The target was a beta-lactamase-inhibitor-like, PepSY-like domain-containing protein from Chitinophagaceae: MKKVIAILTAAVIATSTYAFSPSGTFSPFDPNEKVLKAFNETFSTATEVRWEEFPKYFAVSFVSGGIRSKVNYDKEGNMISSLRYYNPQLLPLYILNKVSQENPKKKLFGVTEVTVGGNIAYYIKLEDNNCWYTVKVDGDGNTQTVEKYKKV

The starting binder was a nanobody, numbered here sequentially along its chain: QVQLVESVGGLVQPGDSLRLSCAASGPDFAKYVIAWFRQVPGKEREFVSHINVFDITDYADSVEGRFTISRDSAKRTVYLQMNTLAPEDTAAYYCAATLNHPIGEYVPEDFASWGQGTLVTVSS

Predicted structure:
């Protein structure tokens, strides 16, 4: 059974970074050369690439290895933060096991991985018949339920 | 997207304290970077404080040591404790949220969602 939009990473197919005039112009903008080089060197097979410019950084959304990702680069090409969206099967196995054992009778169905500098956290979506939940796992492996919504 | 509502501000005397809250509704509260900005009429919004998803905080130089930001994820709320208020702190205070995670000083353009603002007046 396909879930999902977290799976959704594949659904945003726009090869928009390459839908440009014969002169190679990107629309609406390109990042600077340092950022573009850093991105292409790390994510050479990325698809569905879309850039946004902010006053002090560039953000890029893309798909690589079937994983929808977003990365922020400073203007010098250093990666400063990232988001990845993937299926729970790709979690570190210790985390997957711990969250599953702590949440019996709930189904894990999506992960958002966040990094900022040297810090990492995982936001894991769970559900049962009545509710959706989010469990946060920090870099030390501590777990906390941080959201709960009733299903309609 | 996340919707943000600030608590009622107030009129206070110099030296007083006031706590603002920013209540969030909508999904994914725990993933947002939340910041407070303030604006004096006729000037640009200026950064006050932020808290990221790791509860790492930062403050503008003008408020550091006097203001404290904190997050209560169970209540879906971010607080700004403002101590030792001075007339210079008189402004409309806004909470703002983003799923982007920049490092460094934040500017209003980094934020996609904004509260309505709440007025804090410190009498002179």
């Amino acid at each position: 059974m396909k879930k999902v939009i977290a799976i959704l990473t594949a659904a945003v197919i726009a090869t928009s970074t390459y839908a440009f005039s014969p002169s190679g112009t990107f629309s609406p903008f390109d990042p600077n050369e340092k950022v573009l080089k850093a991105f292409n060197e790390t994510f050479s097979t990325a698809t569905e690439v879309r850039w946004e410019e902010f006053p002090k950084y560039f953000a890029v959304s893309f798909v690589s290895g079937g994983i929808r990702s977003k990365v922020n680069y400073d203007k010098e090409g250093n990666m400063i933060s990232s988001l990845r969206y993937y299926n729970p099967q790709l979690l570190p196995l210790y985390i997957l096991n711990k969250v599953s054992q702590e949440n019996p009778k709930k189904k894990l169905f999506g992960v958002t991985e966040v990094t900022v500098g040297g810090n990492i956290a995982y936001y894991i979506k769970l559900e049962d018949n009545n509710c959706w939940y989010t469990v946060k796992v920090d870099g030390d492996g501590n777990t906390q339920t941080v959201e709960k919504y009733k299903k309609v | 997207q996340v919707q943000l509502v600030e608590s009622v501000g107030g009129l206070v005397q110099p030296g007083d304290s006031l706590r603002l809250s920013c209540a969030a509704s909508g999904p994914d509260f725990a993933k947002y970077v939340i910041a407070w900005f303030r604006q004096v009429p006729g000037k640009e919004r200026e950064f006050v404080s932020h808290i990221n998803v790791f509860d790492i905080t930062d403050y503008a130089d003008s408020v550091e040591g006097r203001f404290t930001i904190s997050r209560d994820s169970a209540k879906r709320t971010v607080y700004l404790q403002m101590n030792t208020l001075a007339p210079e702190d008189t402004a409309a205070y806004y909470c703002a949220a983003t799923l982007n995670h920049p490092i460094g000083e934040y500017v209003p353009e980094d934020f996609a969602s904004w509260g309505q603002g709440t007025l804090v007046t410190v009498s002179s």

The site lay mainly on the target's strands, where the hydrophobic Tyr57, Ile80, Val114, Val116 and Tyr123 accompanied the charged Lys125 and Glu147. All structures and binding changes below were computed, not measured. Each variant was compared with its parent, the best design up to that point.

The first variant carried E105Q and D110W in CDR3. Glu105 had formed a salt bridge with target Lys56, while Asp110 had packed against and hydrogen-bonded to target Tyr57. Computed binding went down, and no reliable pose emerged. Losing both acidic groups probably loosened this edge of the interface.

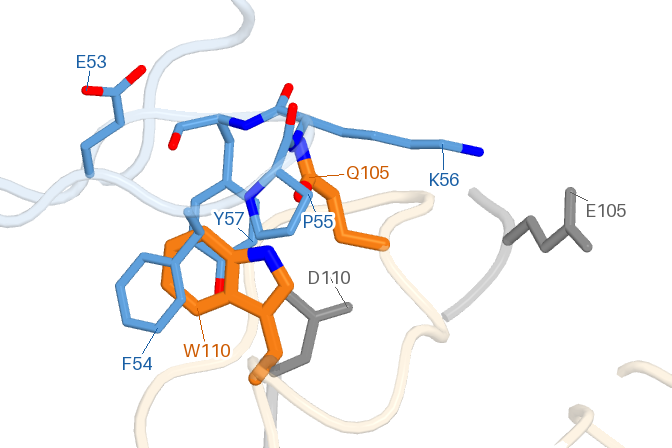
E105Q and D110W overlaid on the parent's pose near target Lys56 and Tyr57, with old side chains gray, new ones orange and target residues blue. These views use one predicted model apiece and draw its polar contacts as dashes; the text counts only contacts that most of the models share.

Next came D28Q in CDR1 and F54I in CDR2. Asp28 had paired with target Lys125, and the binder's Phe54 had rested on target Val116, Asn119, Ile120 and Ala121. The pair was predicted to diminish binding and left the pose uncertain. Glutamine cannot form a salt bridge and isoleucine covers less surface than a phenyl ring, so either could have been responsible.

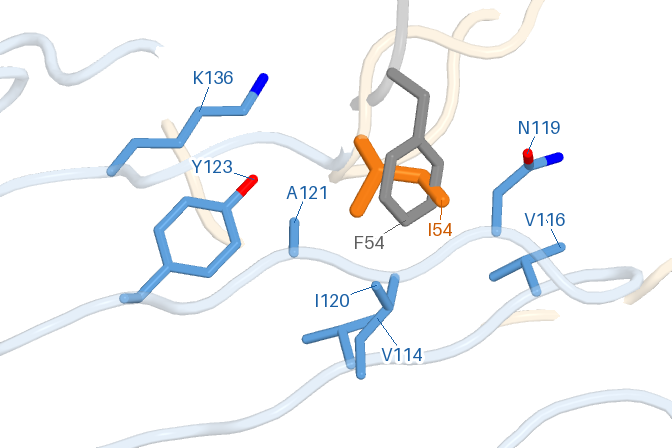
F54I beside target Val116, Asn119, Ile120 and Ala121.

P27I and D28E altered CDR1, where Pro27 had only grazed target Glu147 and Tyr149, next to the Asp28 salt bridge. The modelled interface deteriorated, with no dependable placement. Since glutamate kept the charge, its extra length or the loss of proline's rigidity may have mattered.

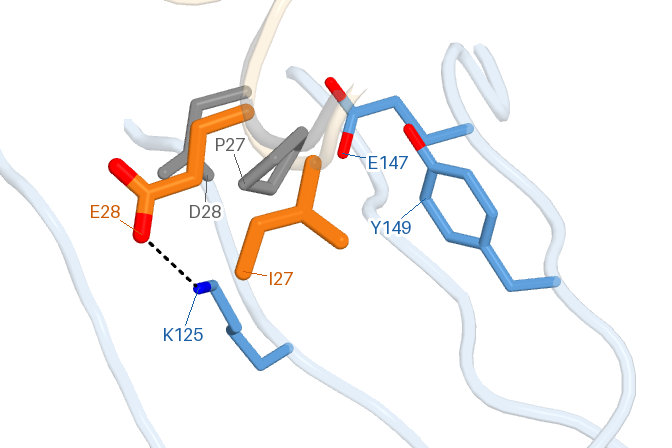
P27I and D28E near target Lys125, Glu147 and Tyr149.

V53P and N100S replaced a CDR2 valine whose backbone had hydrogen-bonded to target Lys136 and a CDR3 asparagine bonded to target Tyr57 and Lys70. Computed binding fell, and the pose was unresolved. Proline may have distorted CDR2, or serine may have been too short to reach asparagine's partners.

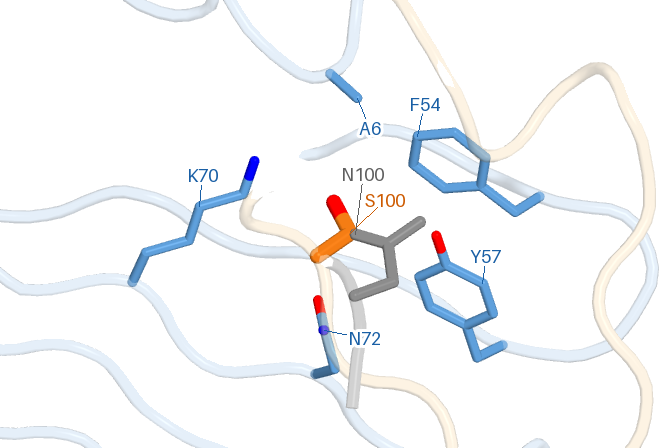
N100S near target Tyr57, Lys70 and Asn72.

A30S and K31I changed neighbors in CDR1. Ala30 had touched target Val146 and made a backbone hydrogen bond to Tyr123; Lys31 had bonded to target Thr112 and packed on Tyr123, but lay near the similarly charged Lys125. The modelled interface improved, and this variant became the parent. Ser30 hydrogen-bonded to target Glu147 through both side chain and backbone, while Ile31 kept the packing on Tyr123. The new bonds and relief of charge repulsion plausibly outweighed the losses, which included Asp28's backbone bond to Glu147.

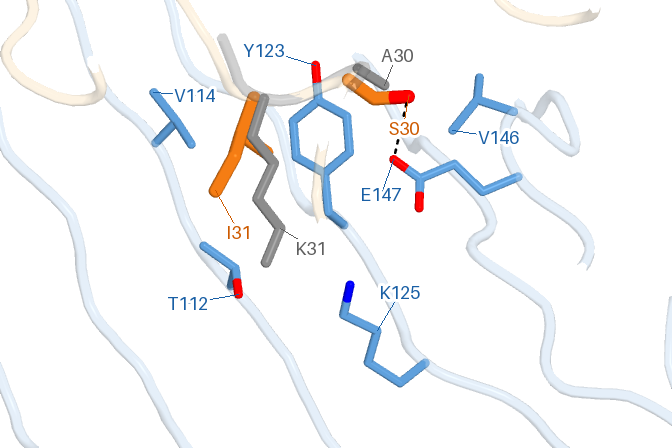
A30S and K31I among target Thr112, Tyr123, Lys125 and Glu147.

F54S was combined with E109M, exchanging the ring on the target's Val116 patch and a CDR3 glutamate that had leaned on target Pro55. Computed binding went down. Met109 still touched Pro55, but Ser54 found no lasting partner. The pose shifted, and the binder's Gly26, Val53 and Arg76 lost hydrogen bonds, suggesting that the ring had helped seat the whole nanobody.

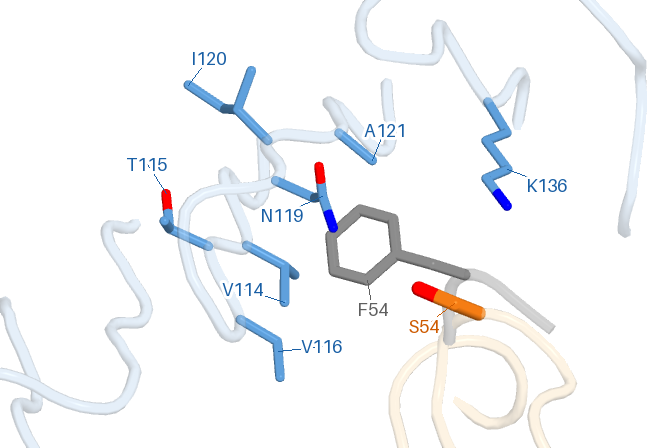
F54S facing target Val116, Asn119 and Ala121.

Another variant paired I31D, at the residue packed on target Tyr123, with F54P, at the CDR2 ring. It was predicted to diminish binding sharply and could not be placed with confidence. Burying a charge against tyrosine, together with removing the ring, probably undermined two hydrophobic contacts at once.

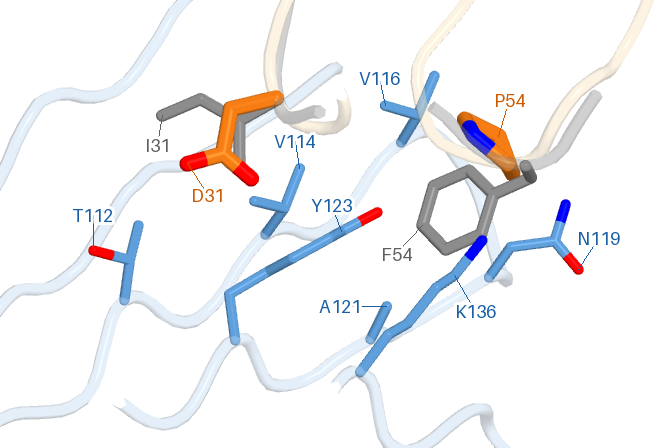
I31D and F54P overlaid on the parent's pose near target Val116, Ala121 and Tyr123.

S30L and N100R replaced the serine bonded to target Glu147 and the asparagine that, in this parent, contacted target Phe54, Tyr57 and Lys70. The modelled interface deteriorated. Leu30 packed in the same place but made neither bond to Glu147, and binder Phe29 lost its backbone bond there too. Arg100 left Tyr57 and Lys70 and paired with target Glu52, while binder Arg76 paired with Glu147. The new salt bridges apparently did not repay the lost contacts.

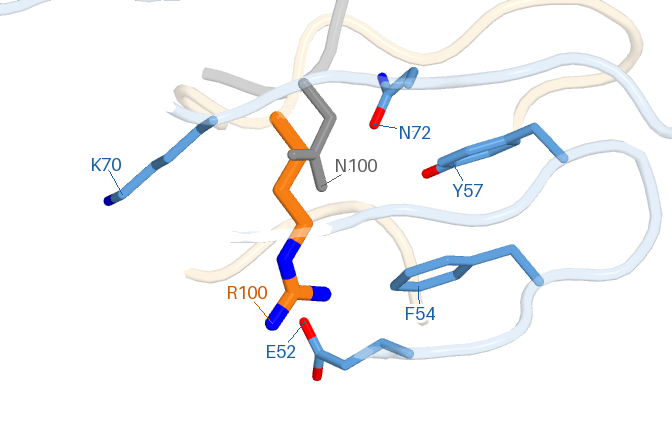
N100R among target Glu52, Phe54, Tyr57 and Asn72.

F29N and I31V followed in CDR1, where Phe29 had bonded to target Glu147 through its backbone and Ile31 had lain against target Tyr123. Computed binding declined. Both contacts survived, so they did not explain the result; the smaller side chains may have supported the loop less well.

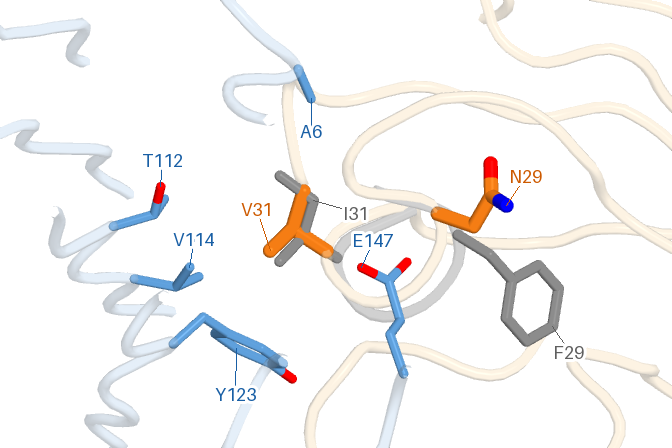
F29N and I31V near target Tyr123 and Glu147.

D28I and V107I changed the partner of target Lys125 and a CDR3 valine that had packed on target Pro55. Computed binding dropped steeply, without a credible pose. Removal of the salt bridge seemed a likelier cause than one added carbon at position 107, although the mutations were not separated.

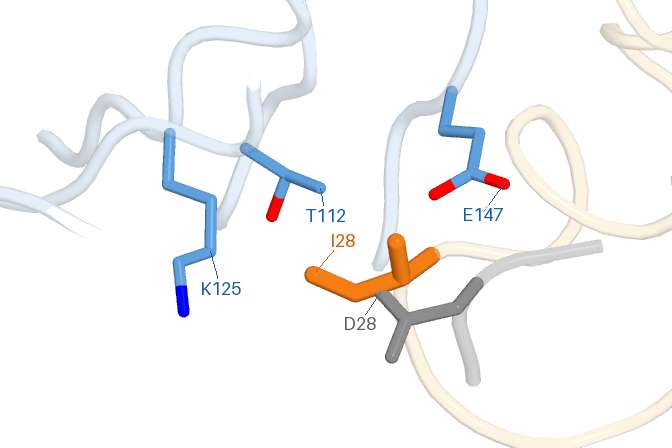
D28I near target Thr112, Lys125 and Glu147.

G26T and P102I were then introduced. Gly26 in CDR1 had made a backbone hydrogen bond to target Tyr149, and Pro102 in CDR3 had packed on target Tyr57. The pair was predicted to boost binding greatly, and both mutations passed into the new parent. Thr26 merely brushed Tyr149, whereas Ile102 reached both Tyr57 and Ile80. A branched hydrocarbon spanning these two hydrophobic residues was the likely source of the gain, though it was not tested alone.

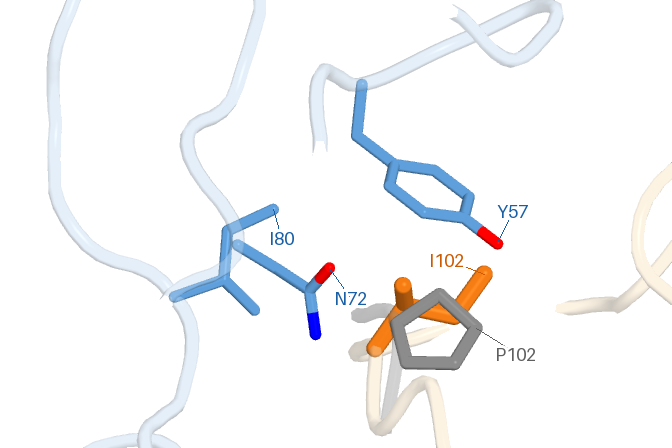
P102I beside target Tyr57, Asn72 and Ile80.

I31P and L99Y replaced the isoleucine now touching target Thr112 and Tyr123 and a CDR3 leucine that had skimmed target Lys70, Leu83 and Tyr85. Computed binding went down. Tyr99 made almost no contact. Pro31 added packing on target Val114, but the Asp28 salt bridge disappeared, as did Ser30's backbone bond to Glu147. Proline had probably bent CDR1 away from its polar partners.

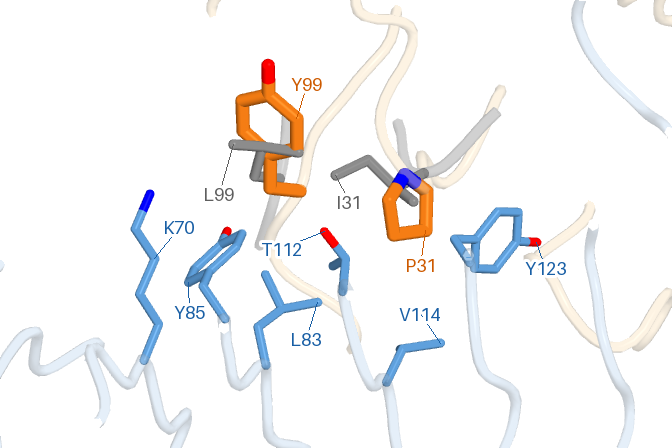
I31P and L99Y near target Leu83, Thr112, Val114 and Tyr123.

V53W and N100Y placed large rings where Val53 had contacted target Tyr123 and Lys136, and Asn100 had contacted target Phe54, Tyr57 and Lys70. The modelled interface deteriorated markedly. Trp53 reached target Val114 and Val116, and Tyr100 packed on Tyr57 and Asn72 without the bond to Lys70. Meanwhile, binder Phe54 lost Val116 and Ile120, and binder Ile103 lost Ile80. The added bulk seemed to displace well-fitted neighbors.

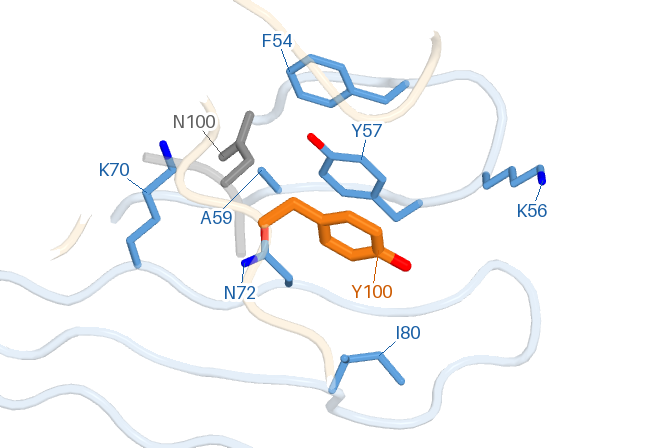
N100Y among target Tyr57, Lys70 and Asn72.

F29Q and S30T altered the two CDR1 residues that had hydrogen-bonded to target Glu147. Computed binding fell substantially, and no trustworthy pose was found. Threonine retained a hydroxyl, so crowding by its methyl group or loss of the neighboring ring may have upset the loop.

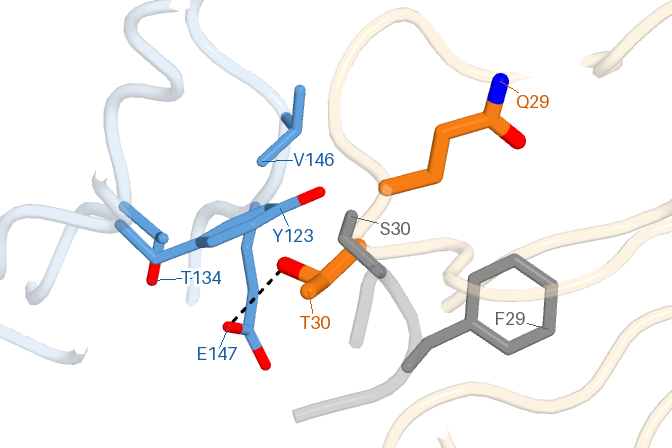
F29Q and S30T near target Tyr123, Val146 and Glu147.

H101Q and I103Y changed CDR3. His101 had made backbone bonds to target Asn72 and Ser81 and packed on Val116, while Ile103 had touched target Ile80. Computed binding went up, and both mutations were retained. Gln101 kept the Ser81 bond and packed on both Ser81 and Val116; Tyr103 stayed on Ile80. Binder Asn100 gained a hydrogen bond to Tyr57, and Pro27 a backbone bond to Lys125, although Val53 lost its bond to Lys136. The benefit may therefore have come from a subtle resettling of the loops.

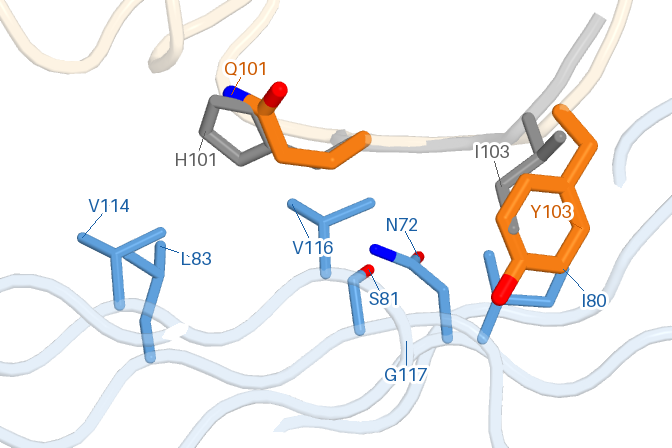
H101Q and I103Y near target Ile80, Ser81 and Val116.

This last variant was the best overall, carrying G26T, A30S, K31I, H101Q, P102I and I103Y. Its interface was confidently modelled, and its predicted binding far exceeded that of the starting nanobody: QVQLVESVGGLVQPGDSLRLSCAASTPDFSIYVIAWFRQVPGKEREFVSHINVFDITDYADSVEGRFTISRDSAKRTVYLQMNTLAPEDTAAYYCAATLNQIYGEYVPEDFASWGQGTLVTVSS

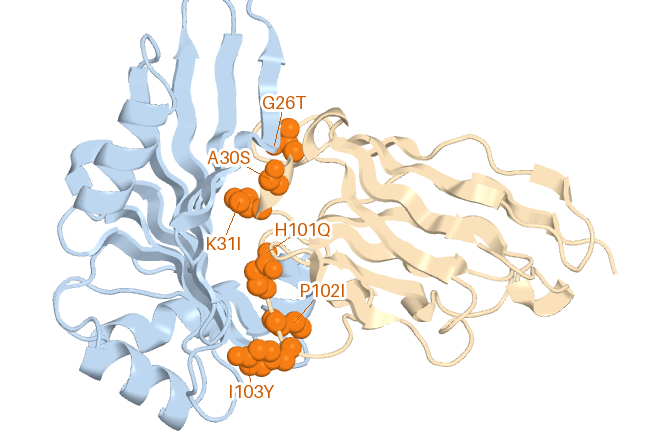
The final complex, with the target pale blue, the binder pale orange and side chains that differ from the start as orange spheres.

Because mutations came in pairs, the preferences of single positions remained inferences. In CDR1, the predictions favored a short acid at 28 for target Lys125, a small hydroxyl-bearing serine at 30 for Glu147, and isoleucine at 31 against Thr112, Val114 and Tyr123, with Pro27 and Phe29 left in place. In CDR2, they favored a compact valine at 53 and an aromatic ring at 54 over target Val116 and Ala121. In CDR3, they favored amides at 100 and 101 beside target Tyr57 and Ser81, a branched hydrophobic residue at 102 spanning Tyr57 and Ile80, and tyrosine at 103 on Ile80. They disfavored replacing Asp28 or the binder's Phe54, removing the CDR3 acids, introducing proline at 31, 53 or 54, and adding bulk at 30, 53 or 100, where new contacts tended to come at the expense of existing ones.